# Nanobody replacements against a lipocalin-like protein

The target is a lipocalin-like domain-containing protein from Cytophagales.

Target sequence: MKHVVLLLSLLLVLACSKSDDTVSPNNLIGTWRLITYCKPASSSTCMTVDVPSNKGVFITFNYAGEFNEFYENTKPVEYSFLGCFGGNYKTEGNNIRIMAACMSSMNGKLIPLLSLTGNRLVLNPYSTGEYVFIRR

Starting nanobody, numbered sequentially along the chain: QWQLVESGGGLVQAGGSLRLSCTASGFTVSSVIMGWYRQTAGNEREWVAFILEDGDTYYADSVKGRFTISRDNAKNTVYLQMNSLKPEDTAVYYCAALRIPGRLTFHWGQGTPVTVSS

Backbone model:
Amino acid sequence: MKHVVLLLSLLLVLACSKSDDTVSPNNLIGTWRLITYCKPASSSTCMTVDVPSNKGVFITFNYAGEFNEFYENTKPVEYSFLGCFGGNYKTEGNNIRIMAACMSSMNGKLIPLLSLTGNRLVLNPYSTGEYVFIRR
Amino acid sequence: QWQLVESGGGLVQAGGSLRLSCTASGFTVSSVIMGWYRQTAGNEREWVAFILEDGDTYYADSVKGRFTISRDNAKNTVYLQMNSLKPEDTAVYYCAALRIPGRLTFHWGQGTPVTVSS
């Protein structure tokens, strides 16, 4: 009992003192669910779209620099982030560069990272409005 | 090794039709995502269409309703049927095979030029 508590406390102290082992600057790594977004309607306008709770649009970022977009009970024509399935990504300052297969540029798309917390991610891929995600 | 050979490009009048073919060797076209891209002078390649392993198809907005991607597994060949062609469809068209689970990797053909005259 006491030795188990001491080992757990020591592990917590070692984890705290090695906080530089946290790889992501705001924990971008993982799977994010699209909740609501402002879908582009014209060059400077968009329409708010809420994703129904029984449909899923997900994006993932991993340590290998891979980006994926996948769907549950829906297809990209109905609800999507980029609708480009997957590719690679790179963080560039306050932006994420995503290189996905259906993009018009092989250098990818530079997407403003407007907010990143442990549970919330907000991106602006088209410069017309926010795409809001929660961590899965 | 993986090879892709495009054919069927040429000169066509605006409003006309053209069918591009892409024959693969070294892999089965139904085992990966297959796609068409195009490149105009002075620009980067742009995506045109995909056909997924399960047969679902996706199109760039600029070609929806005019272009159709399909495949013939017996011939290991992917097609791009291009209808209602416009001068802005003038480009070199490239077939691609994509590995997306894991690192994004493209395998390209040599390209087939398409010219749409007014």

All structures and binding effects here are model predictions, and experiments might show otherwise.

## Mutant 1

What happens when the starting binder takes F50->W and D56->W in CDR2, plus G102->N in CDR3?

Result: The mutant is predicted to bind worse. Neither it nor the start can be placed reliably on the target, so contacts cannot explain the difference. The start remains the running best.

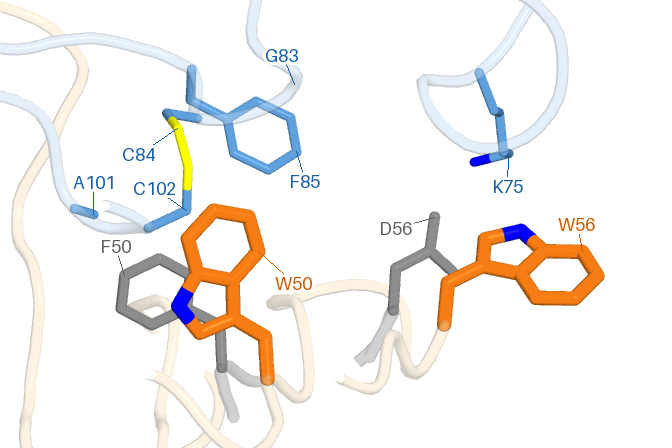
F50->W and D56->W, with old side chains gray, new ones orange, and target residues including K75, F85 and A101 blue. Only one of the repeated predictions is pictured each time, with dashes for its possible hydrogen bonds; the text goes by what most predictions agree on, which may be fewer bonds.

## Mutant 2

How does the binder fare with D56->L and G102->Y?

Result: Predicted binding is weaker than for the start. CDR2 loses a charge and CDR3 trades a flexible glycine for a ring, but the binding position stays uncertain, leaving the cause open.

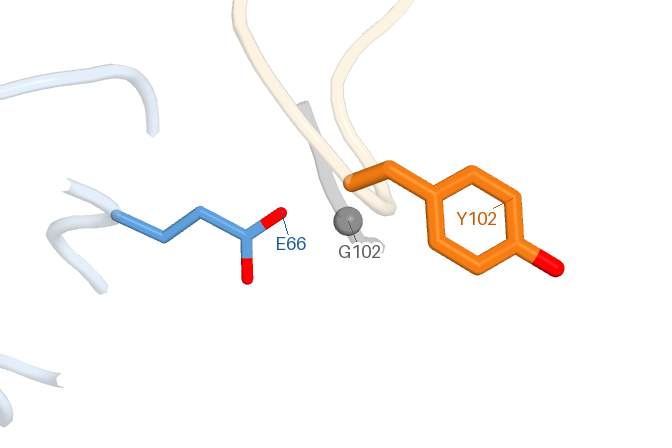
G102->Y, shown with target E66.

## Mutant 3

What do the CDR3 replacements L104->F and F106->M do?

Result: The pair is predicted to be damaging. Both positions stay hydrophobic, with the aromatic ring moving from 106 to 104. There is no dependable interface to interpret.

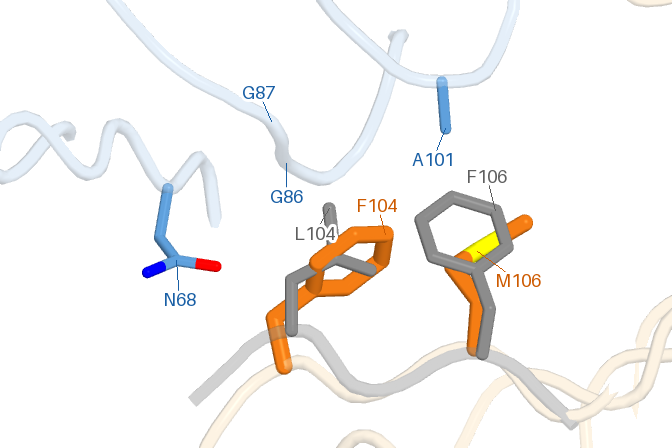
L104->F and F106->M with target N68, G86, G87 and A101, the old binder overlaid on the new pose.

## Mutant 4

How do R103->W and F106->E, also in CDR3, compare with the start?

Result: This mutant is predicted to bind worse. The loop loses a positive charge and gains a negative one, but its contacts are too uncertain to supply a reason.

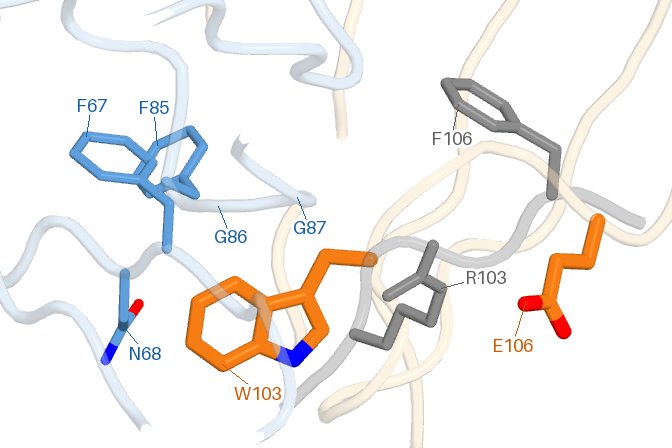
R103->W and F106->E with target F67, N68 and F85, the old binder overlaid on the new pose.

## Mutant 5

What follows from combining F50->L, D56->L and Y58->N in CDR2?

Result: Predicted binding is far stronger, and this becomes the running best.

A defined interface now appears. Binder L50 rests against target F85 and A101, while binder L56 and N58 both meet target P76 and F85. N58 also hydrogen-bonds to the backbone of target G83. The leucines plausibly suit this nonpolar patch, with asparagine supplying a short polar anchor. No single replacement can take the credit, and D56->L did not suffice in mutant 2.

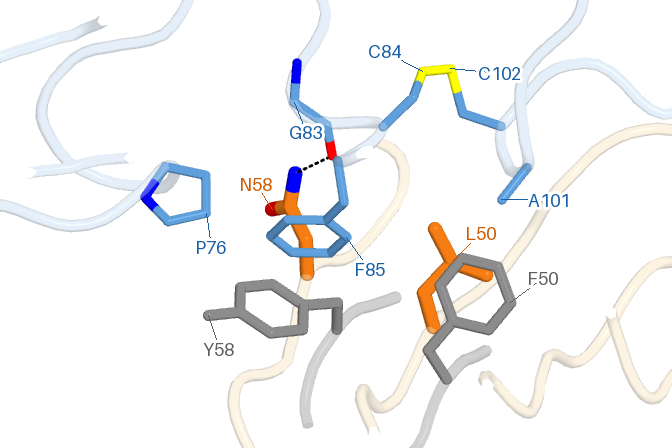
F50->L and Y58->N with target P76, G83, F85 and A101.

## Mutant 6

What is the effect of L56->D with F106->R?

Result: Together they are predicted to be very damaging. Binder L56 lay against target P76 and F85, and binder F106 grazed target A100, A101 and M103. The mutant has no reliable placement, perhaps because charged groups give up water reluctantly beside such nonpolar surfaces.

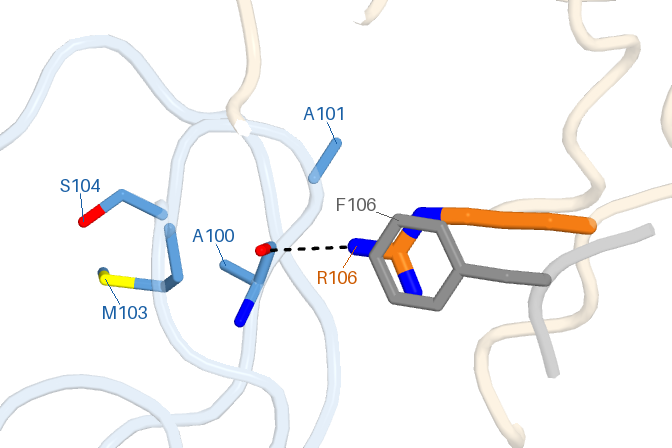
F106->R with target A100, A101, M103 and S104.

## Mutant 7

How does the running best respond to L52->Y in CDR2 and L104->T in CDR3?

Result: The mutant is predicted to bind far worse. Beforehand, binder L52 contacts target F85, while binder L104 contacts target A100 and makes a backbone hydrogen bond to target N88. Afterward, the pose is uncertain. Tyrosine may crowd F85, or threonine may offer too little nonpolar surface.

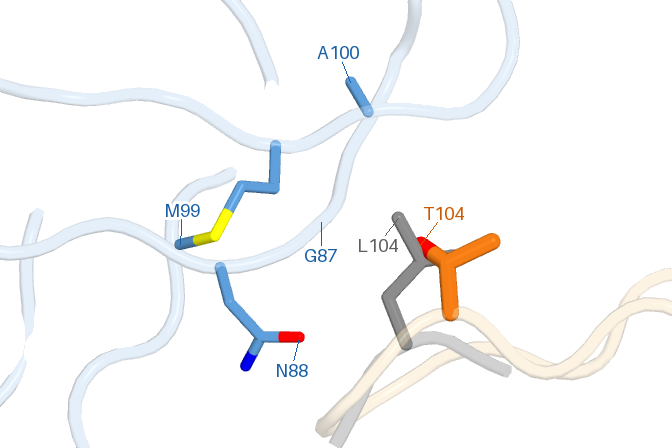
L104->T with target G87, N88, M99 and A100.

## Mutant 8

Where do L50->F, L56->P and G102->A lead?

Result: Predicted binding is much weaker, and the interface is no longer well defined. Both leucines lay on target F85, and the backbone of binder G102 hydrogen-bonded to target E66 and N88. Phenylalanine may fit poorly, while proline and alanine could restrict the shapes their loops can adopt.

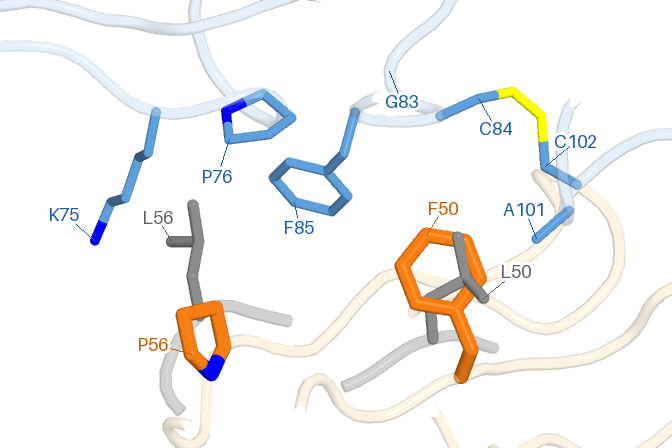
L50->F and L56->P with target K75, P76, F85 and A101.

## Mutant 9

What if L56->Q, T57->L and L104->Q are made together?

Result: The combination is predicted to be strongly damaging, leaving no trustworthy pose. Polar glutamines replace leucines that covered target P76, F85 and A100, which may cost hydrophobic contact. Binder T57 only brushed target P76 and F85, and its share cannot be separated.

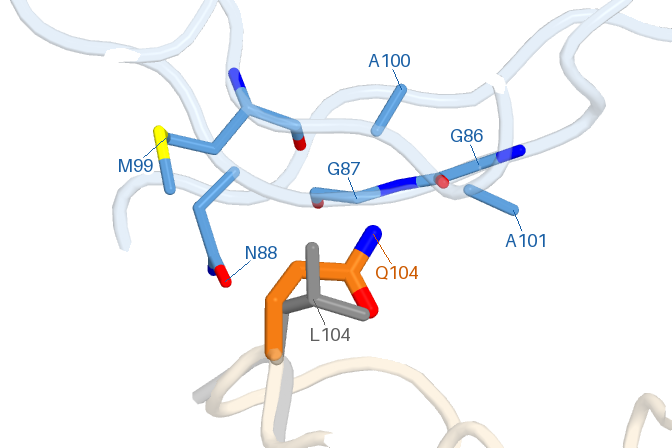
L104->Q with target N88, M99 and A100, the mutant overlaid on the earlier design's pose.

## Mutant 10

What comes of pairing T57->L in CDR2 with L98->I in CDR3?

Result: This mutant is predicted to bind better and becomes the running best.

Binder L57 keeps threonine's light contacts with target P76 and F85 and also brushes target V77. Binder I98 sits against target A101, as leucine did. Extra nonpolar surface or a subtly different fit may help, but these small contact changes do not clearly explain the gain.

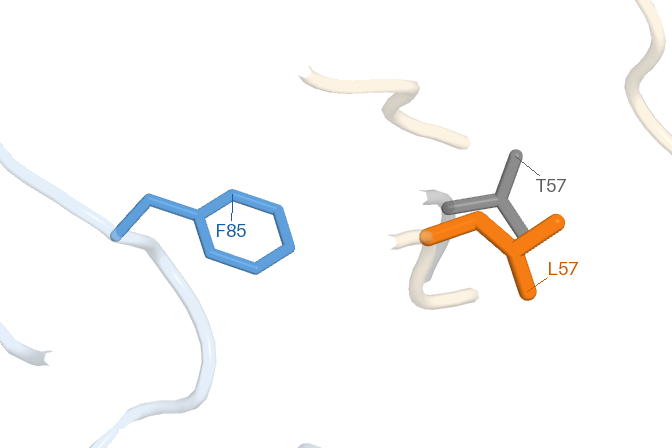
T57->L, shown with target F85.

## Mutant 11

How do L50->D and F106->M affect the binder?

Result: Predicted binding is far weaker. Binder L50 nestled against target F85, A101 and C102, and binder F106 against target A101 and M106. The mutant cannot be placed with confidence. A carboxylate in that nonpolar setting is a likely cost, though losing the ring at 106 may contribute.

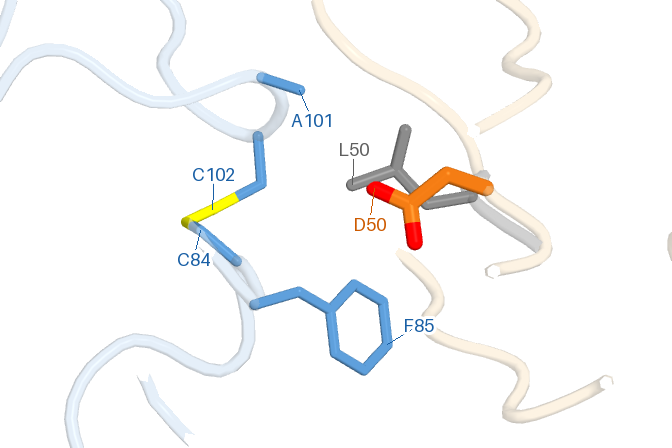
L50->D with target F85, A101 and C102, the mutant overlaid on the earlier design's pose.

## Mutant 12

What happens with V32->I in CDR1, alongside L50->F and N58->Y?

Result: The mutant is predicted to bind much worse, and its pose becomes uncertain. Binder V32 had no consistent target contact. The other replacements restore the starting aromatics, which may crowd target F85 and forfeit the hydrogen bond from binder N58 to target G83.

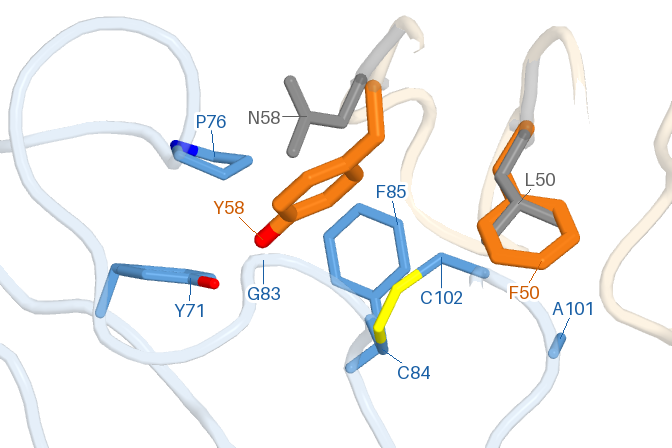
L50->F and N58->Y with target P76, G83 and F85, the mutant overlaid on the earlier design's pose.

## Mutant 13

What do R99->N and P101->Y in CDR3 change?

Result: The pair is predicted to be advantageous and is carried into the running best.

Neither residue at binder position 99 touches the target consistently, and binder Y101 only skims target E66, as proline did. The contacts therefore do not explain the gain. Removing proline's backbone constraint might let the loop settle differently.

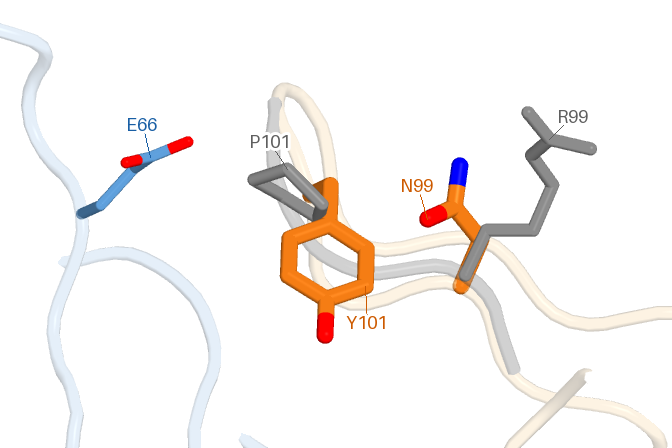
P101->Y and R99->N, shown with target E66.

## Mutant 14

How does the binder fare with L57->I, N58->P and G102->R?

Result: It is predicted to bind far worse.

Binder I57 makes no steady contact. Binder P58 still meets target F85 but loses target P76 and the hydrogen bond to target G83, which proline's side chain cannot form. Elsewhere, binder L56 loses target Y71 and K75, and binder F106 loses target A101. Binder R102 retains the backbone bonds to target E66 and N88, so CDR2 seems the likelier source of trouble.

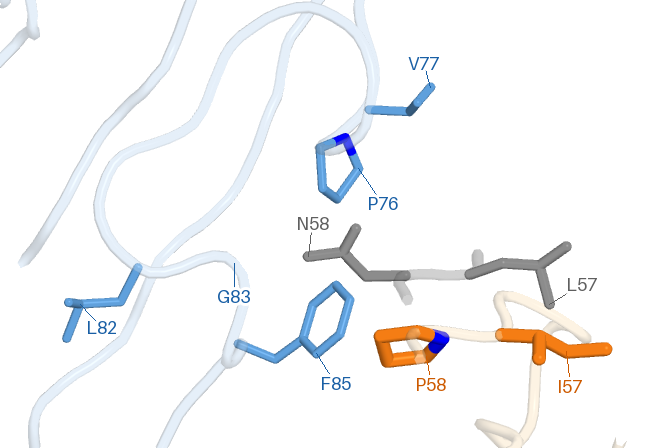
N58->P and L57->I with target P76, V77, G83 and F85.

## Mutant 15

What is the effect of L104->T together with F106->W?

Result: Predicted binding is weaker.

Binder T104 keeps its backbone bond to target N88 and adds hydrogen bonds to N88 and the backbone of target M99, but leaves target A100. Binder W106 keeps target M106 and trades target A101 for M99. Other contacts shift both ways, including a lost hydrogen bond from binder E44 to target S105. The new polar bonds apparently do not repay the losses.

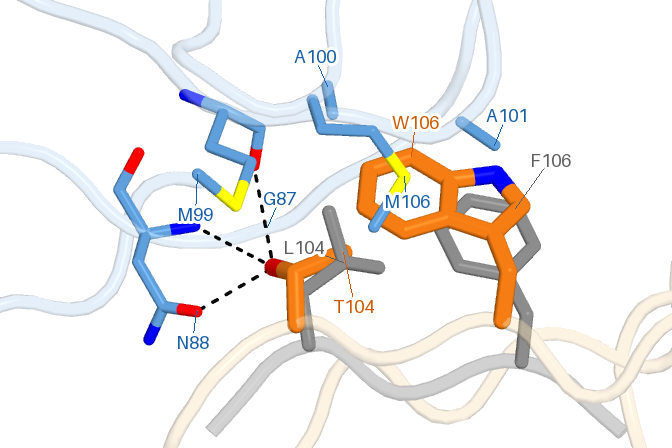
L104->T and F106->W with target N88, M99, A100, A101 and M106.

## Mutant 16

Where do L56->E and L57->I leave the design?

Result: They are predicted to be damaging. Binder E56 still lies against target P76 and F85 but loses leucine's contacts with target Y71 and K75. Binder I57 keeps the same light contacts as L57. Glutamate's methylene groups may stand in for leucine only partly.

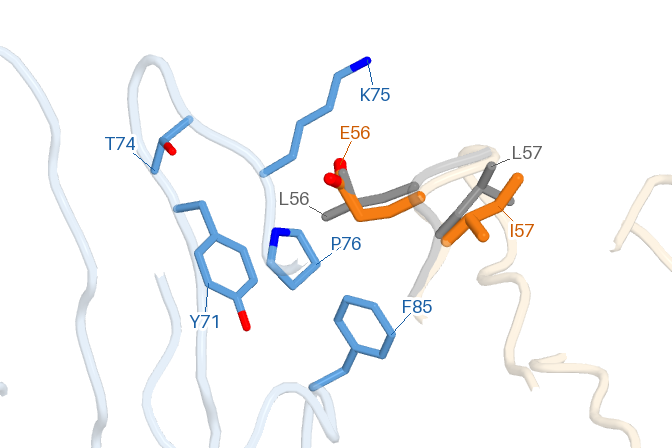
L56->E and L57->I with target Y71, K75, P76 and F85.

## Mutant 17

What follows from L50->W and Y59->W in CDR2?

Result: Predicted binding is much weaker, with no dependable pose. Binder Y59 only grazed target V77, whereas binder L50 fitted against target F85, A101 and C102. Tryptophan may be too bulky at 50, although either replacement could be responsible.

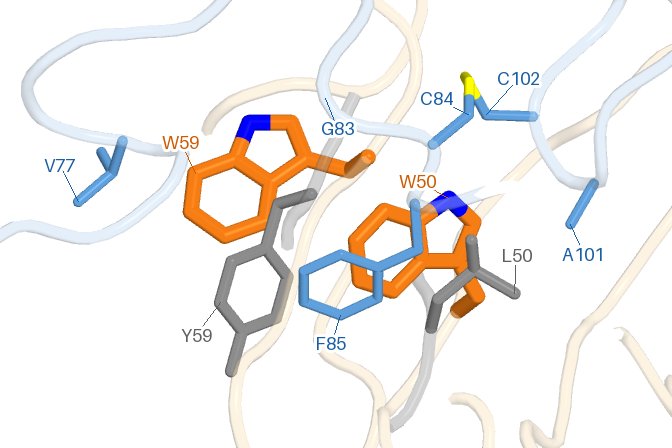
L50->W and Y59->W with target V77, F85, A101 and C102.

## Mutant 18

What if L56->D, L57->T and N99->R restore three starting residues?

Result: The mutant is predicted to bind far worse.

Binder D56 forms a salt bridge with target K75 but gives up the packing against target Y71, P76 and F85. Binder T57 brushes only target P76, and binder position 99 still has no consistent contact. One charge pair seems a poor exchange for broad nonpolar contact.

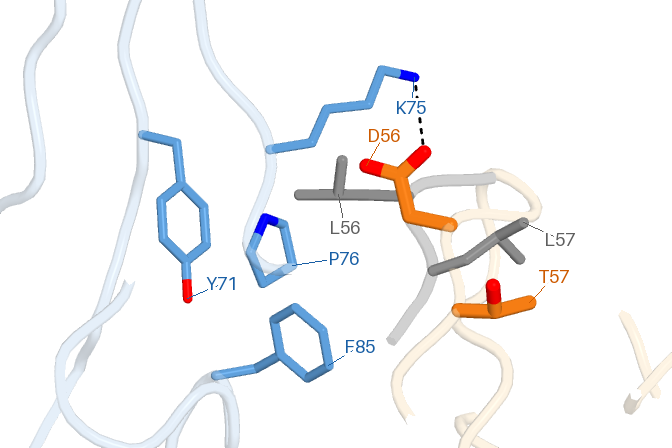
L56->D and L57->T with target Y71, K75, P76 and F85.

## What this target wants from a binder

The overall best is mutant 13, carrying F50->L, D56->L, T57->L, Y58->N, L98->I, R99->N and P101->Y. It is predicted to bind far better than the start, with moderate confidence in the modelled interface.

Final sequence: QWQLVESGGGLVQAGGSLRLSCTASGFTVSSVIMGWYRQTAGNEREWVALILEDGLLNYADSVKGRFTISRDNAKNTVYLQMNSLKPEDTAVYYCAAINIYGRLTFHWGQGTPVTVSS

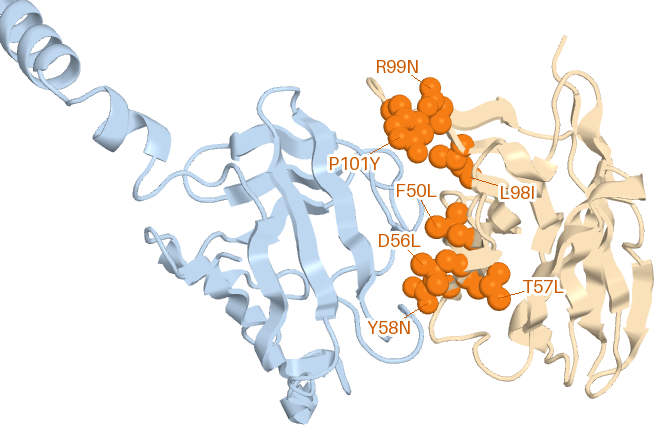
The final complex, with the target pale blue, the binder pale orange and side chains that differ from the start as orange spheres.

The predictions favor a CDR2 that surrounds target F85 with medium-sized aliphatic side chains: leucines at binder positions 50, 52 and 56. At 58 they favor asparagine, which can hydrogen-bond to the backbone of target G83.

In CDR3, they favor backbone hydrogen bonds from binder G102 to target E66 and N88, and from binder L104 to N88. Hydrophobic side chains flank these bonds: binder I100 on target G86, L104 on target M99 and A100, and F106 on target A101 and M106. The binder's framework, never varied here, adds hydrogen bonds from Y37 to the backbone of target A101 and from E44 to target S105, while W47 rests on target C102.

The predictions disfavor aromatics or aspartate at binder position 50, charged or polar residues or proline at 56, tyrosine or proline at 58, and polar side chains at 104. Every mutant combines replacements, so these preferences are inferences. Overall, they favor preserving nonpolar fit over trading it for an extra hydrogen bond or salt bridge.